The target was a TfoX/Sxy family protein from Chloroflexota.

Target sequence (residues cited without a prefix): MRPVGKLANLGPKSTQWLEAVGIRTEDDLEELGAVEAYRRVKARYPGRVSLNLLWALQGALLDLPWNEIPPDMKEKLRKEFGLGGLNQGIHDHRQKDKS

Starting antibody Fv (heavy chain H: and light chain L:, each numbered sequentially): VH: QVQLQESGPGLVAPSQSLSITCTVSGFPLRLYDVNWVRQPPGKGLEWLGMISPKGRTTYNSALKSRLSISKDNSKSQVFLKMNSLHTDDTARYYCARSQDIKLDYWGQGTTVTVSS VL: DIVLTQSPASLSASVGETVTITCRASGNINNRLAWYQQKQGKSPQLLVYYASILEDGVPSRFSGSGSGTQYSLKINSLQPDDFGSYYCQHRDGGFTFGGGTKLEIK

Predicted complex (target, then binder):
Amino acid sequence: MRPVGKLANLGPKSTQWLEAVGIRTEDDLEELGAVEAYRRVKARYPGRVSLNLLWALQGALLDLPWNEIPPDMKEKLRKEFGLGGLNQGIHDHRQKDKS
Amino acid sequence: QVQLQESGPGLVAPSQSLSITCTVSGFPLRLYDVNWVRQPPGKGLEWLGMISPKGRTTYNSALKSRLSISKDNSKSQVFLKMNSLHTDDTARYYCARSQDIKLDYWGQGTTVTVSS
Amino acid sequence: DIVLTQSPASLSASVGETVTITCRASGNINNRLAWYQQKQGKSPQLLVYYASILEDGVPSRFSGSGSGTQYSLKINSLQPDDFGSYYCQHRDGGFTFGGGTKLEIK
């Protein structure tokens, strides 16, 4: 099982955050996907993470640098995070993440 | 125009192996998962397994011992192999692209009949 | 290992009616659920993902809702093109489908 800290874009800080929410291996991240992983980290560490972590997680899954994720994929991930939170009342950072 | 197209043998004898090829276009296999799903006549959908952009495979636990999924990124092809066929493996076999939780593009499927 | 139970297994309705199809999960799936439509003789098509997000190009008379273990697909003002089978699907590692709901014209 490959540790999550060995994946692209993920360093000691993001590894610490992921492990704190039970995401320790590449397998763990693949099972959840980038959006759900980001949602758990943001819930645990509000104010500490931005959409850059979402891009980093997706890039880790694809073995791509976070800044090379296709723009249409970023838009779908952003929509999934923002709209997926509506049923749970998780909307608090949507305007802050808009650039 | 994302497309997936399955190509399989049509008719296969019991106890033999099934091989199906999924040829994709309009997206690179290094960016998306590809899944195999089957549907017996008049019945529901059953997920068989998937292969990730990095080549990691995950299988339906009930069928795992009989399944093998592989791909060739340069040929845009994904392969399903199923061993030890039974007549109840008769189904329409689909490949489908996924990202995260959704299966957003599906092939037309190919019918495989397992019969003597 | 999550099991998805769809109800009803079949449903008859008239054009213009509103119908609701349900999907119950054996454990909390945290809105990681999608809905598909399969018309007779065709491949499945994605309608809804993350319980409530409508896929691009899907008519707004379709809507998904729910949380935890209980989820629904609602179809307002049925059109003739809406008849077929509907499947819910969960992903957590692998994928799991519900048993399906066949929607027939009355």

All structures here, and every gain, loss or tie in binding, were computed rather than measured.

The first trial made three mutations to the starting design, the initial template: H:Arg56 to Lys, L:Asp56 to Tyr and L:Arg91 to Lys. The predicted outcome was a decline in binding. In CDR-H2, lysine kept the arginine's salt bridges to Asp27 and Glu30 but not its packing against Glu30. In CDR-L2, tyrosine gave up the aspartate's salt bridge to Lys79 and found no lasting partner. Position L:91 in CDR-L3 only grazed Glu30 with either side chain. No single mutation could be blamed, and the template was kept.

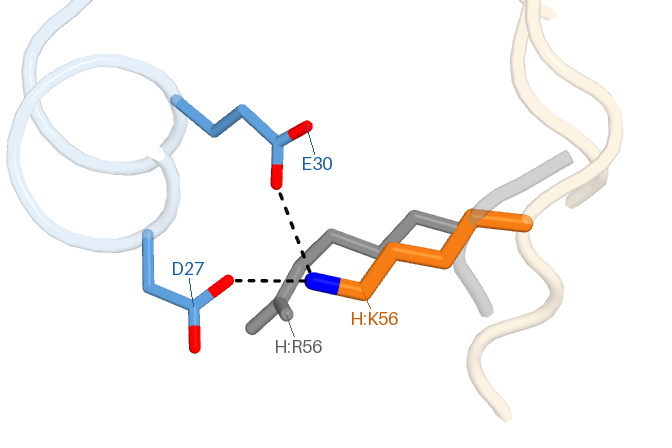
H:Arg56 to Lys beside Asp27 and Glu30, with the old side chain in gray, the new one in orange and target residues in blue. Throughout, dashed lines are the polar contacts of just the one model drawn; the text goes by what most predictions agree on, which may be fewer bonds.

With L:Asp92 to Ser, the binder was predicted to be on par with the template. The aspartate in CDR-L3 had lain at the edge of Glu31, and serine formed a hydrogen bond to it. A hydroxyl suits a carboxylate neighbor, but it may only have replaced a bond to water. The mutation was not adopted.

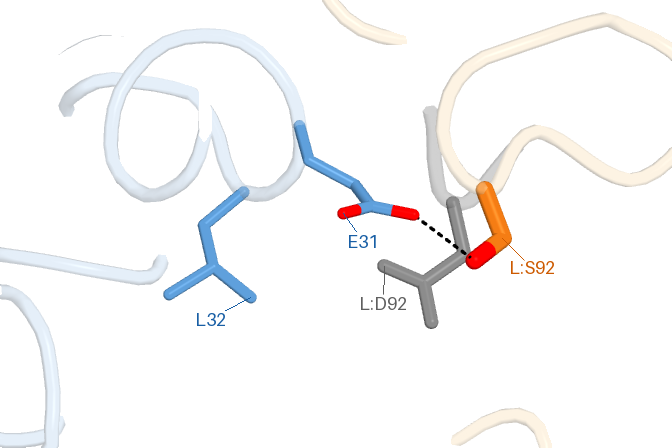
L:Asp92 to Ser, with Glu31 and Leu32.

When the binder carried H:Tyr32 to Asn, its computed affinity fell. The CDR-H1 tyrosine had packed against Met73, whereas the small, polar asparagine made no stable contact. The pose shifted: H:Gln99 also left Met73, and L:Arg32 lost its hydrogen bond to the Glu31 backbone while gaining a salt bridge to Glu36. The ring on methionine seemed to help position the whole antibody.

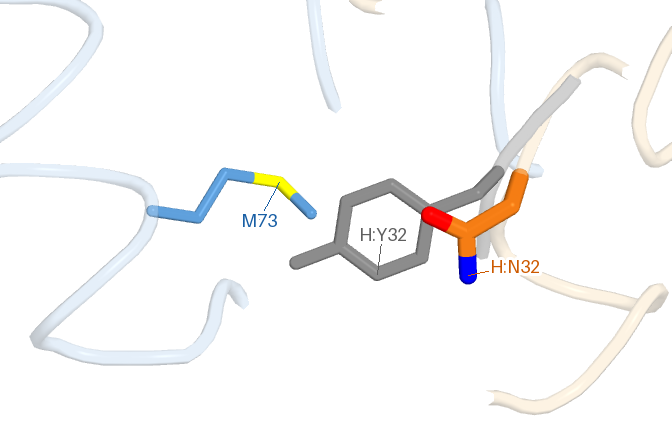
H:Tyr32 to Asn, with Met73.

Following H:Ser52 to Gly, the target was expected to be bound about as well as by the template. This CDR-H2 serine had only brushed Glu30, and glycine made no steady contact. The hydroxyl apparently contributed little, and the template stayed unchanged.

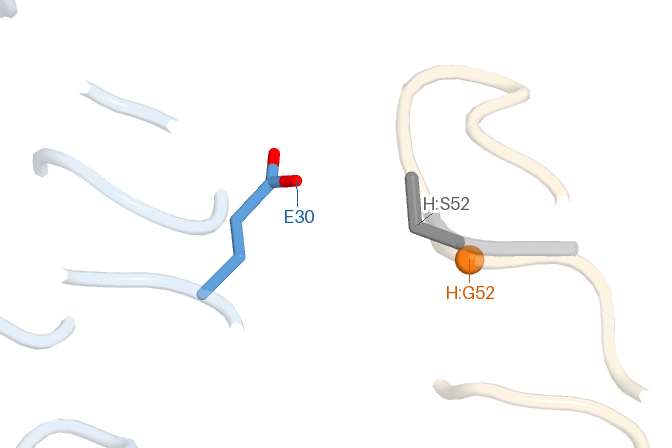
H:Ser52 to Gly, with Glu30.

For H:Arg56 to Lys alone, modelled binding remained roughly unchanged. Lysine again preserved the salt bridges to Asp27 and Glu30 while losing the packing on Glu30, so charge appeared to matter more than shape. The decline in the first trial therefore probably involved the light-chain mutations, of which L:Asp56 to Tyr had visibly removed a salt bridge. Arginine was retained.

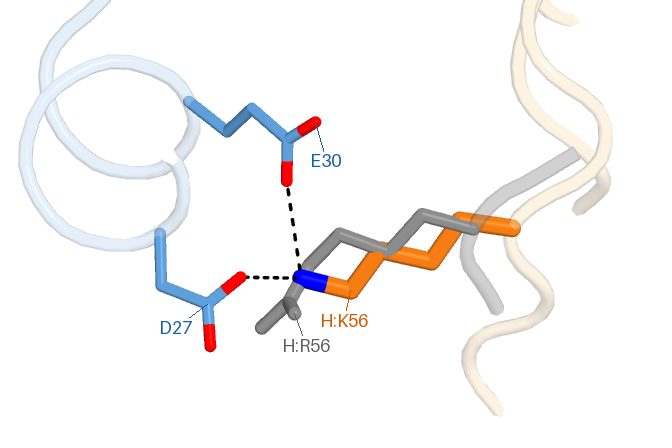
H:Arg56 to Lys as a single mutation, with Asp27 and Glu30.

The next trial evaluated H:Tyr32 to Ile, and the result was a far looser predicted binder. No reliable pose emerged, so there were no new contacts to compare with the tyrosine's packing on Met73. Taken with the asparagine result, this suggested that the position needed something particular to tyrosine, perhaps its flat ring or its reach, and that hydrophobicity alone was insufficient.

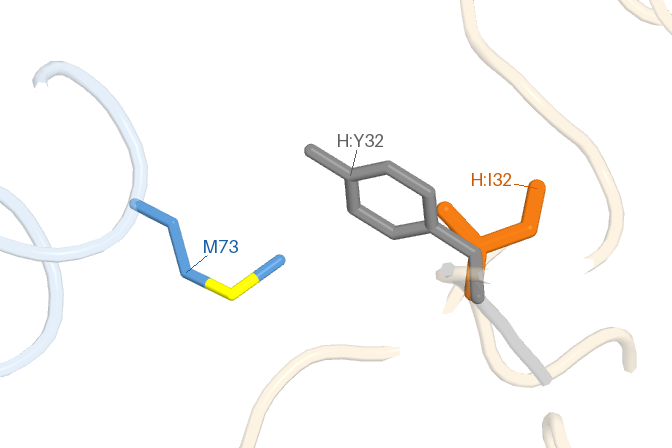
H:Tyr32 to Ile, with Met73.

H:Leu31 to Ile brought a large predicted decline. The CDR-H1 leucine had rested lightly against a nonpolar group of residues, Leu62, Leu64, Pro70 and Met73, and the variant could not be placed with confidence. Such faint contacts did not explain so large an effect. Isoleucine branches closer to the backbone and may have disturbed the loop.

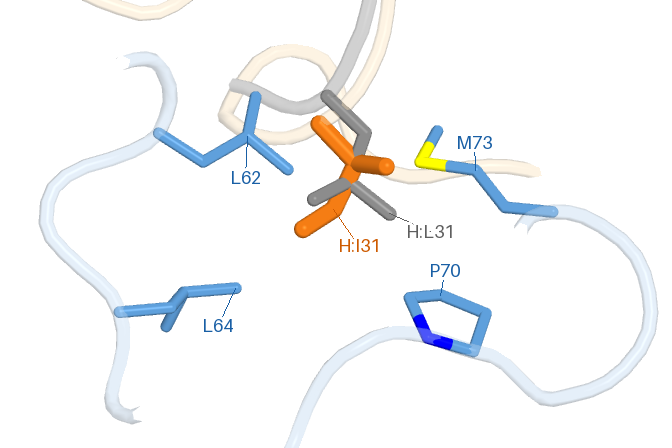
H:Leu31 to Ile, with Leu62, Leu64, Pro70 and Met73.

With L:Gly93 to Glu, the binder was computed to be looser than the template. The CDR-L3 glycine had scarcely reached Glu31, while glutamate packed against it and brought like charges together. L:Arg32 lost its hydrogen bonds to the backbone of Glu31 and Leu32, along with its packing on Leu32. H:Leu31 gained packing on Leu62, but this apparently did not offset the likely repulsion and the lost contacts.

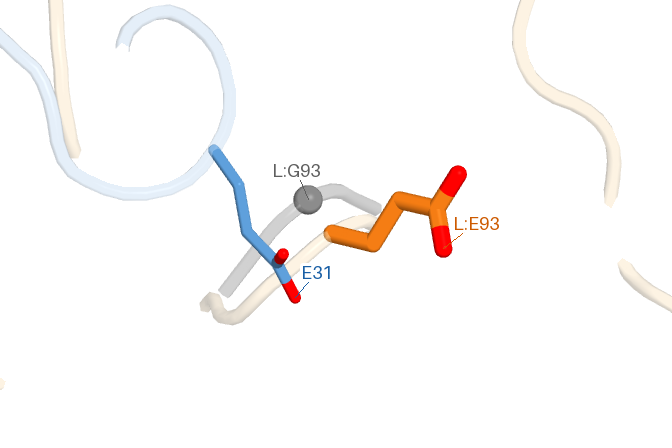
L:Gly93 to Glu, with Glu31.

When the binder carried L:Arg91 to Glu, its predicted affinity fell steeply. The arginine had made only marginal contact with Glu30, and the variant yielded no dependable pose. Charge acts beyond touching distance, so a reversal beside Glu30 and Glu31 plausibly turned attraction into repulsion.

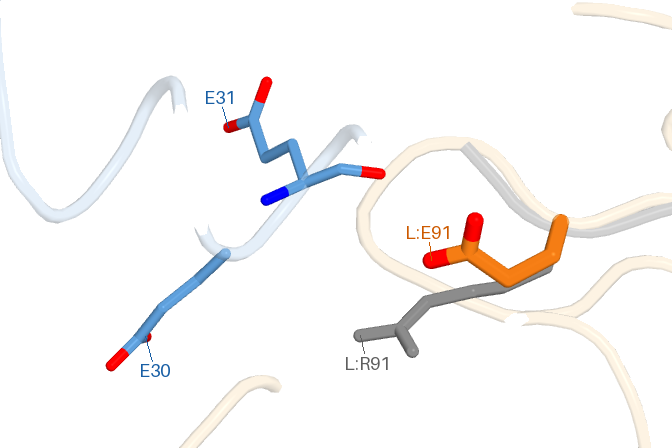
L:Arg91 to Glu, with the variant laid onto the earlier design's pose beside Glu30 and Glu31.

Following H:Asp100 to Ser, the target was expected to be bound better than by the template. The CDR-H3 aspartate had sat close to the like charge of Glu80, and serine replaced that opposition with a hydrogen bond. The pose shifted. H:Asp104 gained a salt bridge to Lys76, L:Tyr50 traded packing on Glu80 for packing and a hydrogen bond with Arg39, and L:Ile53 left Leu83. Relief of repulsion was a likely cause of the gain, although the rearrangement may have contributed. This variant became the template.

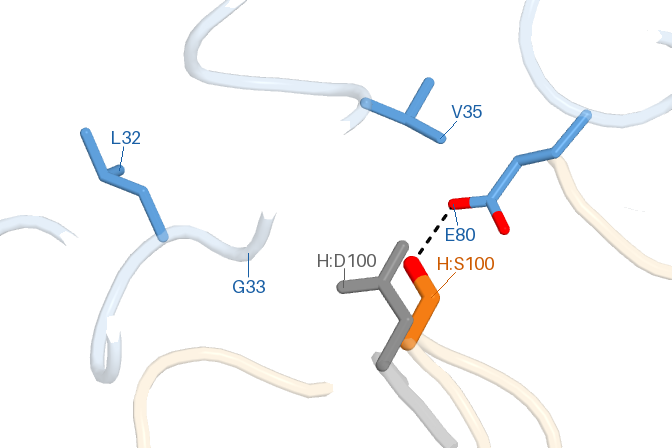
H:Asp100 to Ser, with Leu32, Gly33, Val35 and Glu80.

For H:Gln99 to Phe, modelled binding improved over the new template. The CDR-H3 glutamine had been only loosely in touch with Met73, Lys76 and Leu77. Phenylalanine packed against all of them and against Gln58. Methionine, leucine and the aliphatic stem of lysine make a good bed for an aromatic ring, and covering it apparently outweighed the loss of the salt bridge from H:Asp104 to Lys76. The mutation was carried forward.

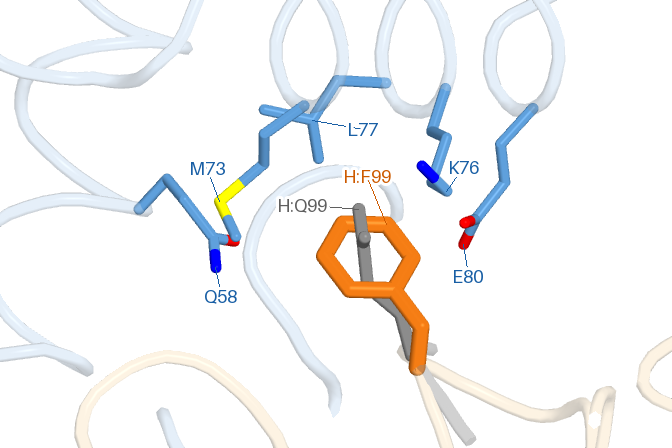
H:Gln99 to Phe, with Gln58, Met73, Lys76, Leu77 and Glu80.

L:Asp92 to Ser was then evaluated on this template, and the resulting binder was predicted to be about as tight. Here the aspartate had packed against Glu31 despite their like charges. Serine made a hydrogen bond instead, while H:Arg56 lost its packing on Glu30. Removing an acid next to an acid thus did not always pay, and the template was kept.

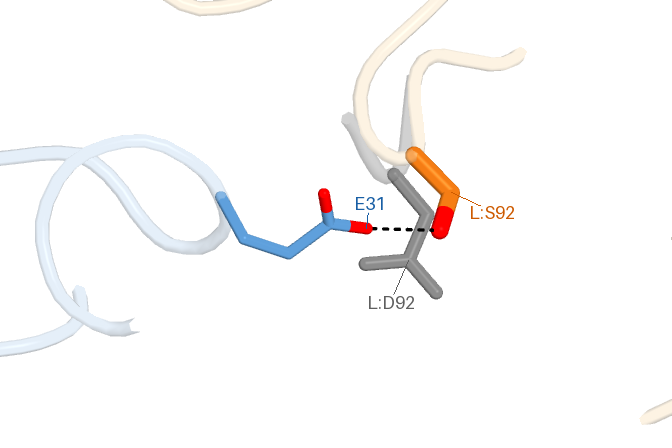
L:Asp92 to Ser on the updated template, with Glu31.

H:Ser100 to Phe led to a decline in predicted binding. The hydrogen bond to Glu80 disappeared, and the ring packed against Leu32 and Gly33 instead. The pose shifted and L:Asp92 lost its packing on Glu31. Since serine had outperformed both an acid and a bulky hydrophobe, the position seemed to prefer a small, neutral hydrogen-bond donor.

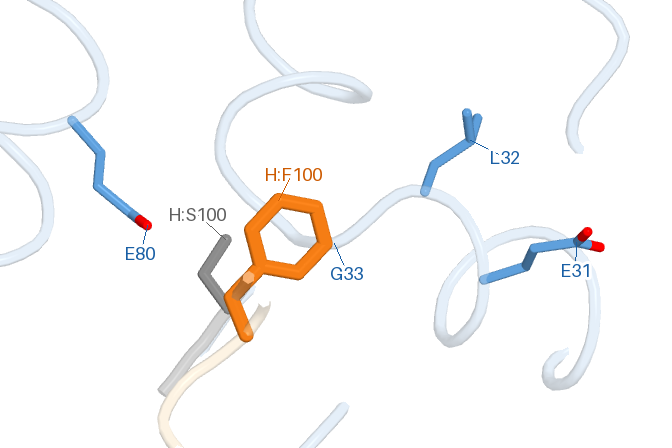
H:Ser100 to Phe, with Glu31, Leu32, Gly33 and Glu80.

With H:Lys54 to Trp, the binder was computed to be far looser. Although close to the like charge of Arg2, this CDR-H2 lysine had formed a salt bridge to Glu26, donated a hydrogen bond to the Ala60 backbone and packed along Leu61, Leu62 and Asp63. Tryptophan was left with packing on Glu26 and a hydrogen bond to the Leu61 backbone. A rigid, neutral ring apparently could not replace a slender chain with a charged tip.

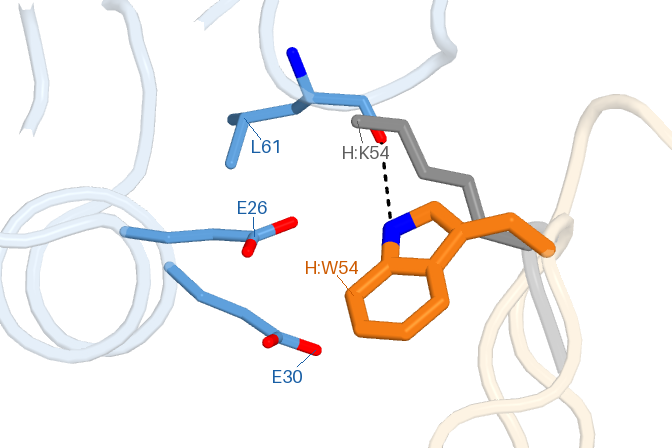
H:Lys54 to Trp, with the old binder laid onto the new pose beside Glu26, Glu30 and Leu61.

When the binder carried L:Gly93 to Asn, its expected affinity held about steady. Asparagine packed on Glu31, which glycine had only skimmed. There was evidently room for a side chain, which suggested that glutamate had suffered mainly from its charge, though neutral packing brought no clear benefit. Glycine stayed in the template.

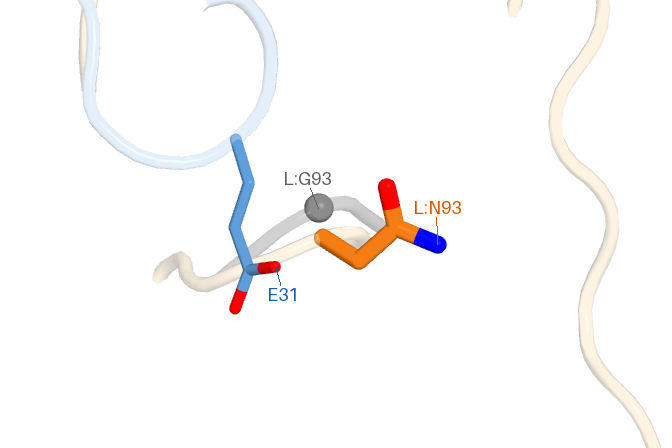
L:Gly93 to Asn, with Glu31.

Following H:Ser52 to Thr, L:Asp92 to Ser and L:Gly93 to Arg together, the target was predicted to be bound better. Threonine grazed Glu30, where H:Ser52 had lacked a steady contact, and L:Ser92 removed the like charge beside Glu31 while keeping only slight contact. L:Arg93 reached much further than glycine, packing on Asp27 and Glu31 and engaging Asp27 through both a salt bridge and a hydrogen bond to its backbone. H:Arg56 added packing and a salt bridge with Glu26, and L:Arg91 gained a hydrogen bond to the Glu30 backbone.

A new cation on this acidic surface was a plausible source of the gain, but it was never tested alone, so the credit belonged to the set. All three mutations entered the template.

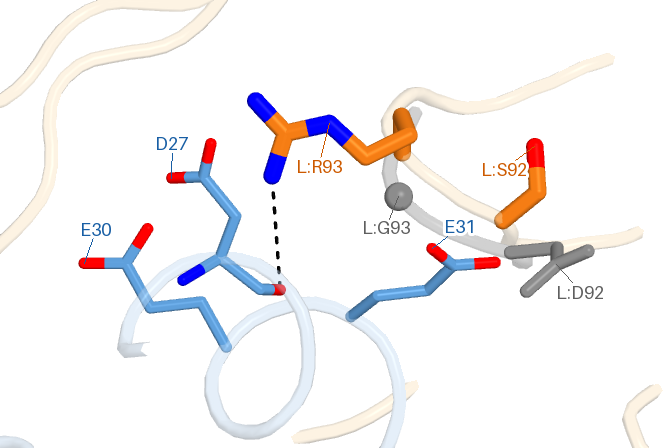
L:Gly93 to Arg and L:Asp92 to Ser, with Asp27, Glu30 and Glu31.

For H:Thr52 to Asp, modelled binding deteriorated. Where threonine had lightly met Glu30, aspartate set a like charge next to it. H:Arg56 lost its packing on Glu30, and L:Arg91 its hydrogen bond to that residue's backbone. A position that had tolerated small neutral residues thus seemed sensitive to negative charge, and threonine was retained.

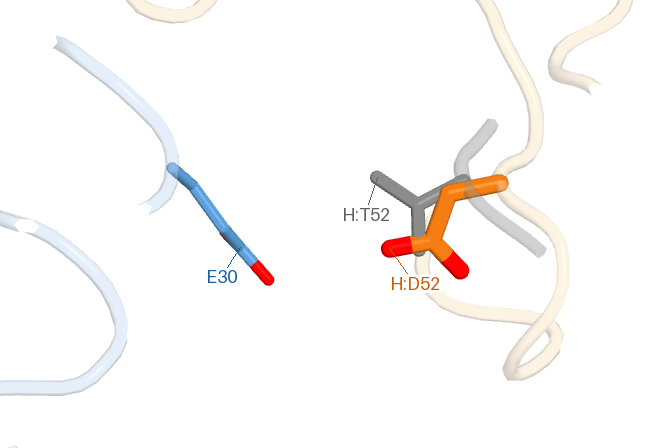
H:Thr52 to Asp, with Glu30.

The best design overall combined H:Asp100 to Ser, H:Gln99 to Phe, H:Ser52 to Thr, L:Asp92 to Ser and L:Gly93 to Arg. It was predicted to bind far better than the starting antibody, through a confidently modelled interface.

Final sequence: VH: QVQLQESGPGLVAPSQSLSITCTVSGFPLRLYDVNWVRQPPGKGLEWLGMITPKGRTTYNSALKSRLSISKDNSKSQVFLKMNSLHTDDTARYYCARSFSIKLDYWGQGTTVTVSS VL: DIVLTQSPASLSASVGETVTITCRASGNINNRLAWYQQKQGKSPQLLVYYASILEDGVPSRFSGSGSGTQYSLKINSLQPDDFGSYYCQHRSRGFTFGGGTKLEIK

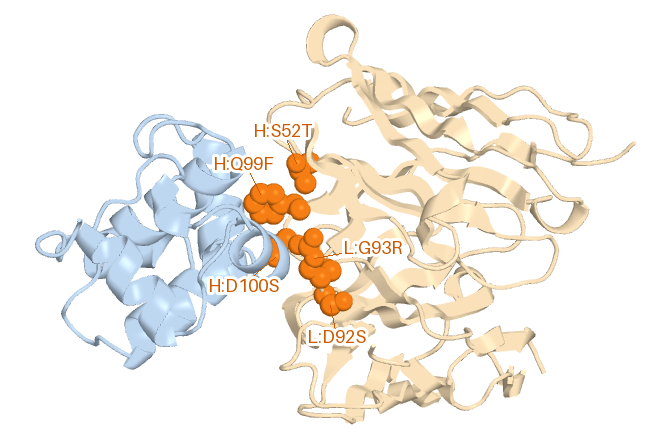
The whole final complex, with the target in pale blue, the binder in pale orange and the side chains that differ from the start as orange spheres.

The predictions favored, first, positive charge facing the acidic helical stretch of Glu26, Asp27, Glu30 and Glu31. In the final model this came from lysine at H:54 and arginines at H:56, L:91 and L:93, with L:Arg32 holding the backbone of Glu31 and Leu32. Lysine served about as well at H:56, and small neutral residues suited H:52.

Second, they favored aromatic rings on the surface around Met73. H:Tyr32 packed there and hydrogen-bonded to Lys76, while H:Phe99 extended the cover to Gln58, Lys76 and Leu77. Leucine was preferred to isoleucine at neighboring H:31. Further along the target's helix, Glu80 took hydrogen bonds from H:Ser100 and L:Tyr50, and Lys79 paired with L:Asp56, although that pair was never tested in isolation.

The predictions disfavored acids at H:52, H:100, L:91 and L:93, bulky rings at H:54 and H:100, and the smaller, nonaromatic replacements tried at H:32. An added contact alone was often not enough: the favored designs matched the target's local charge and covered its nonpolar patch while preserving the main anchors.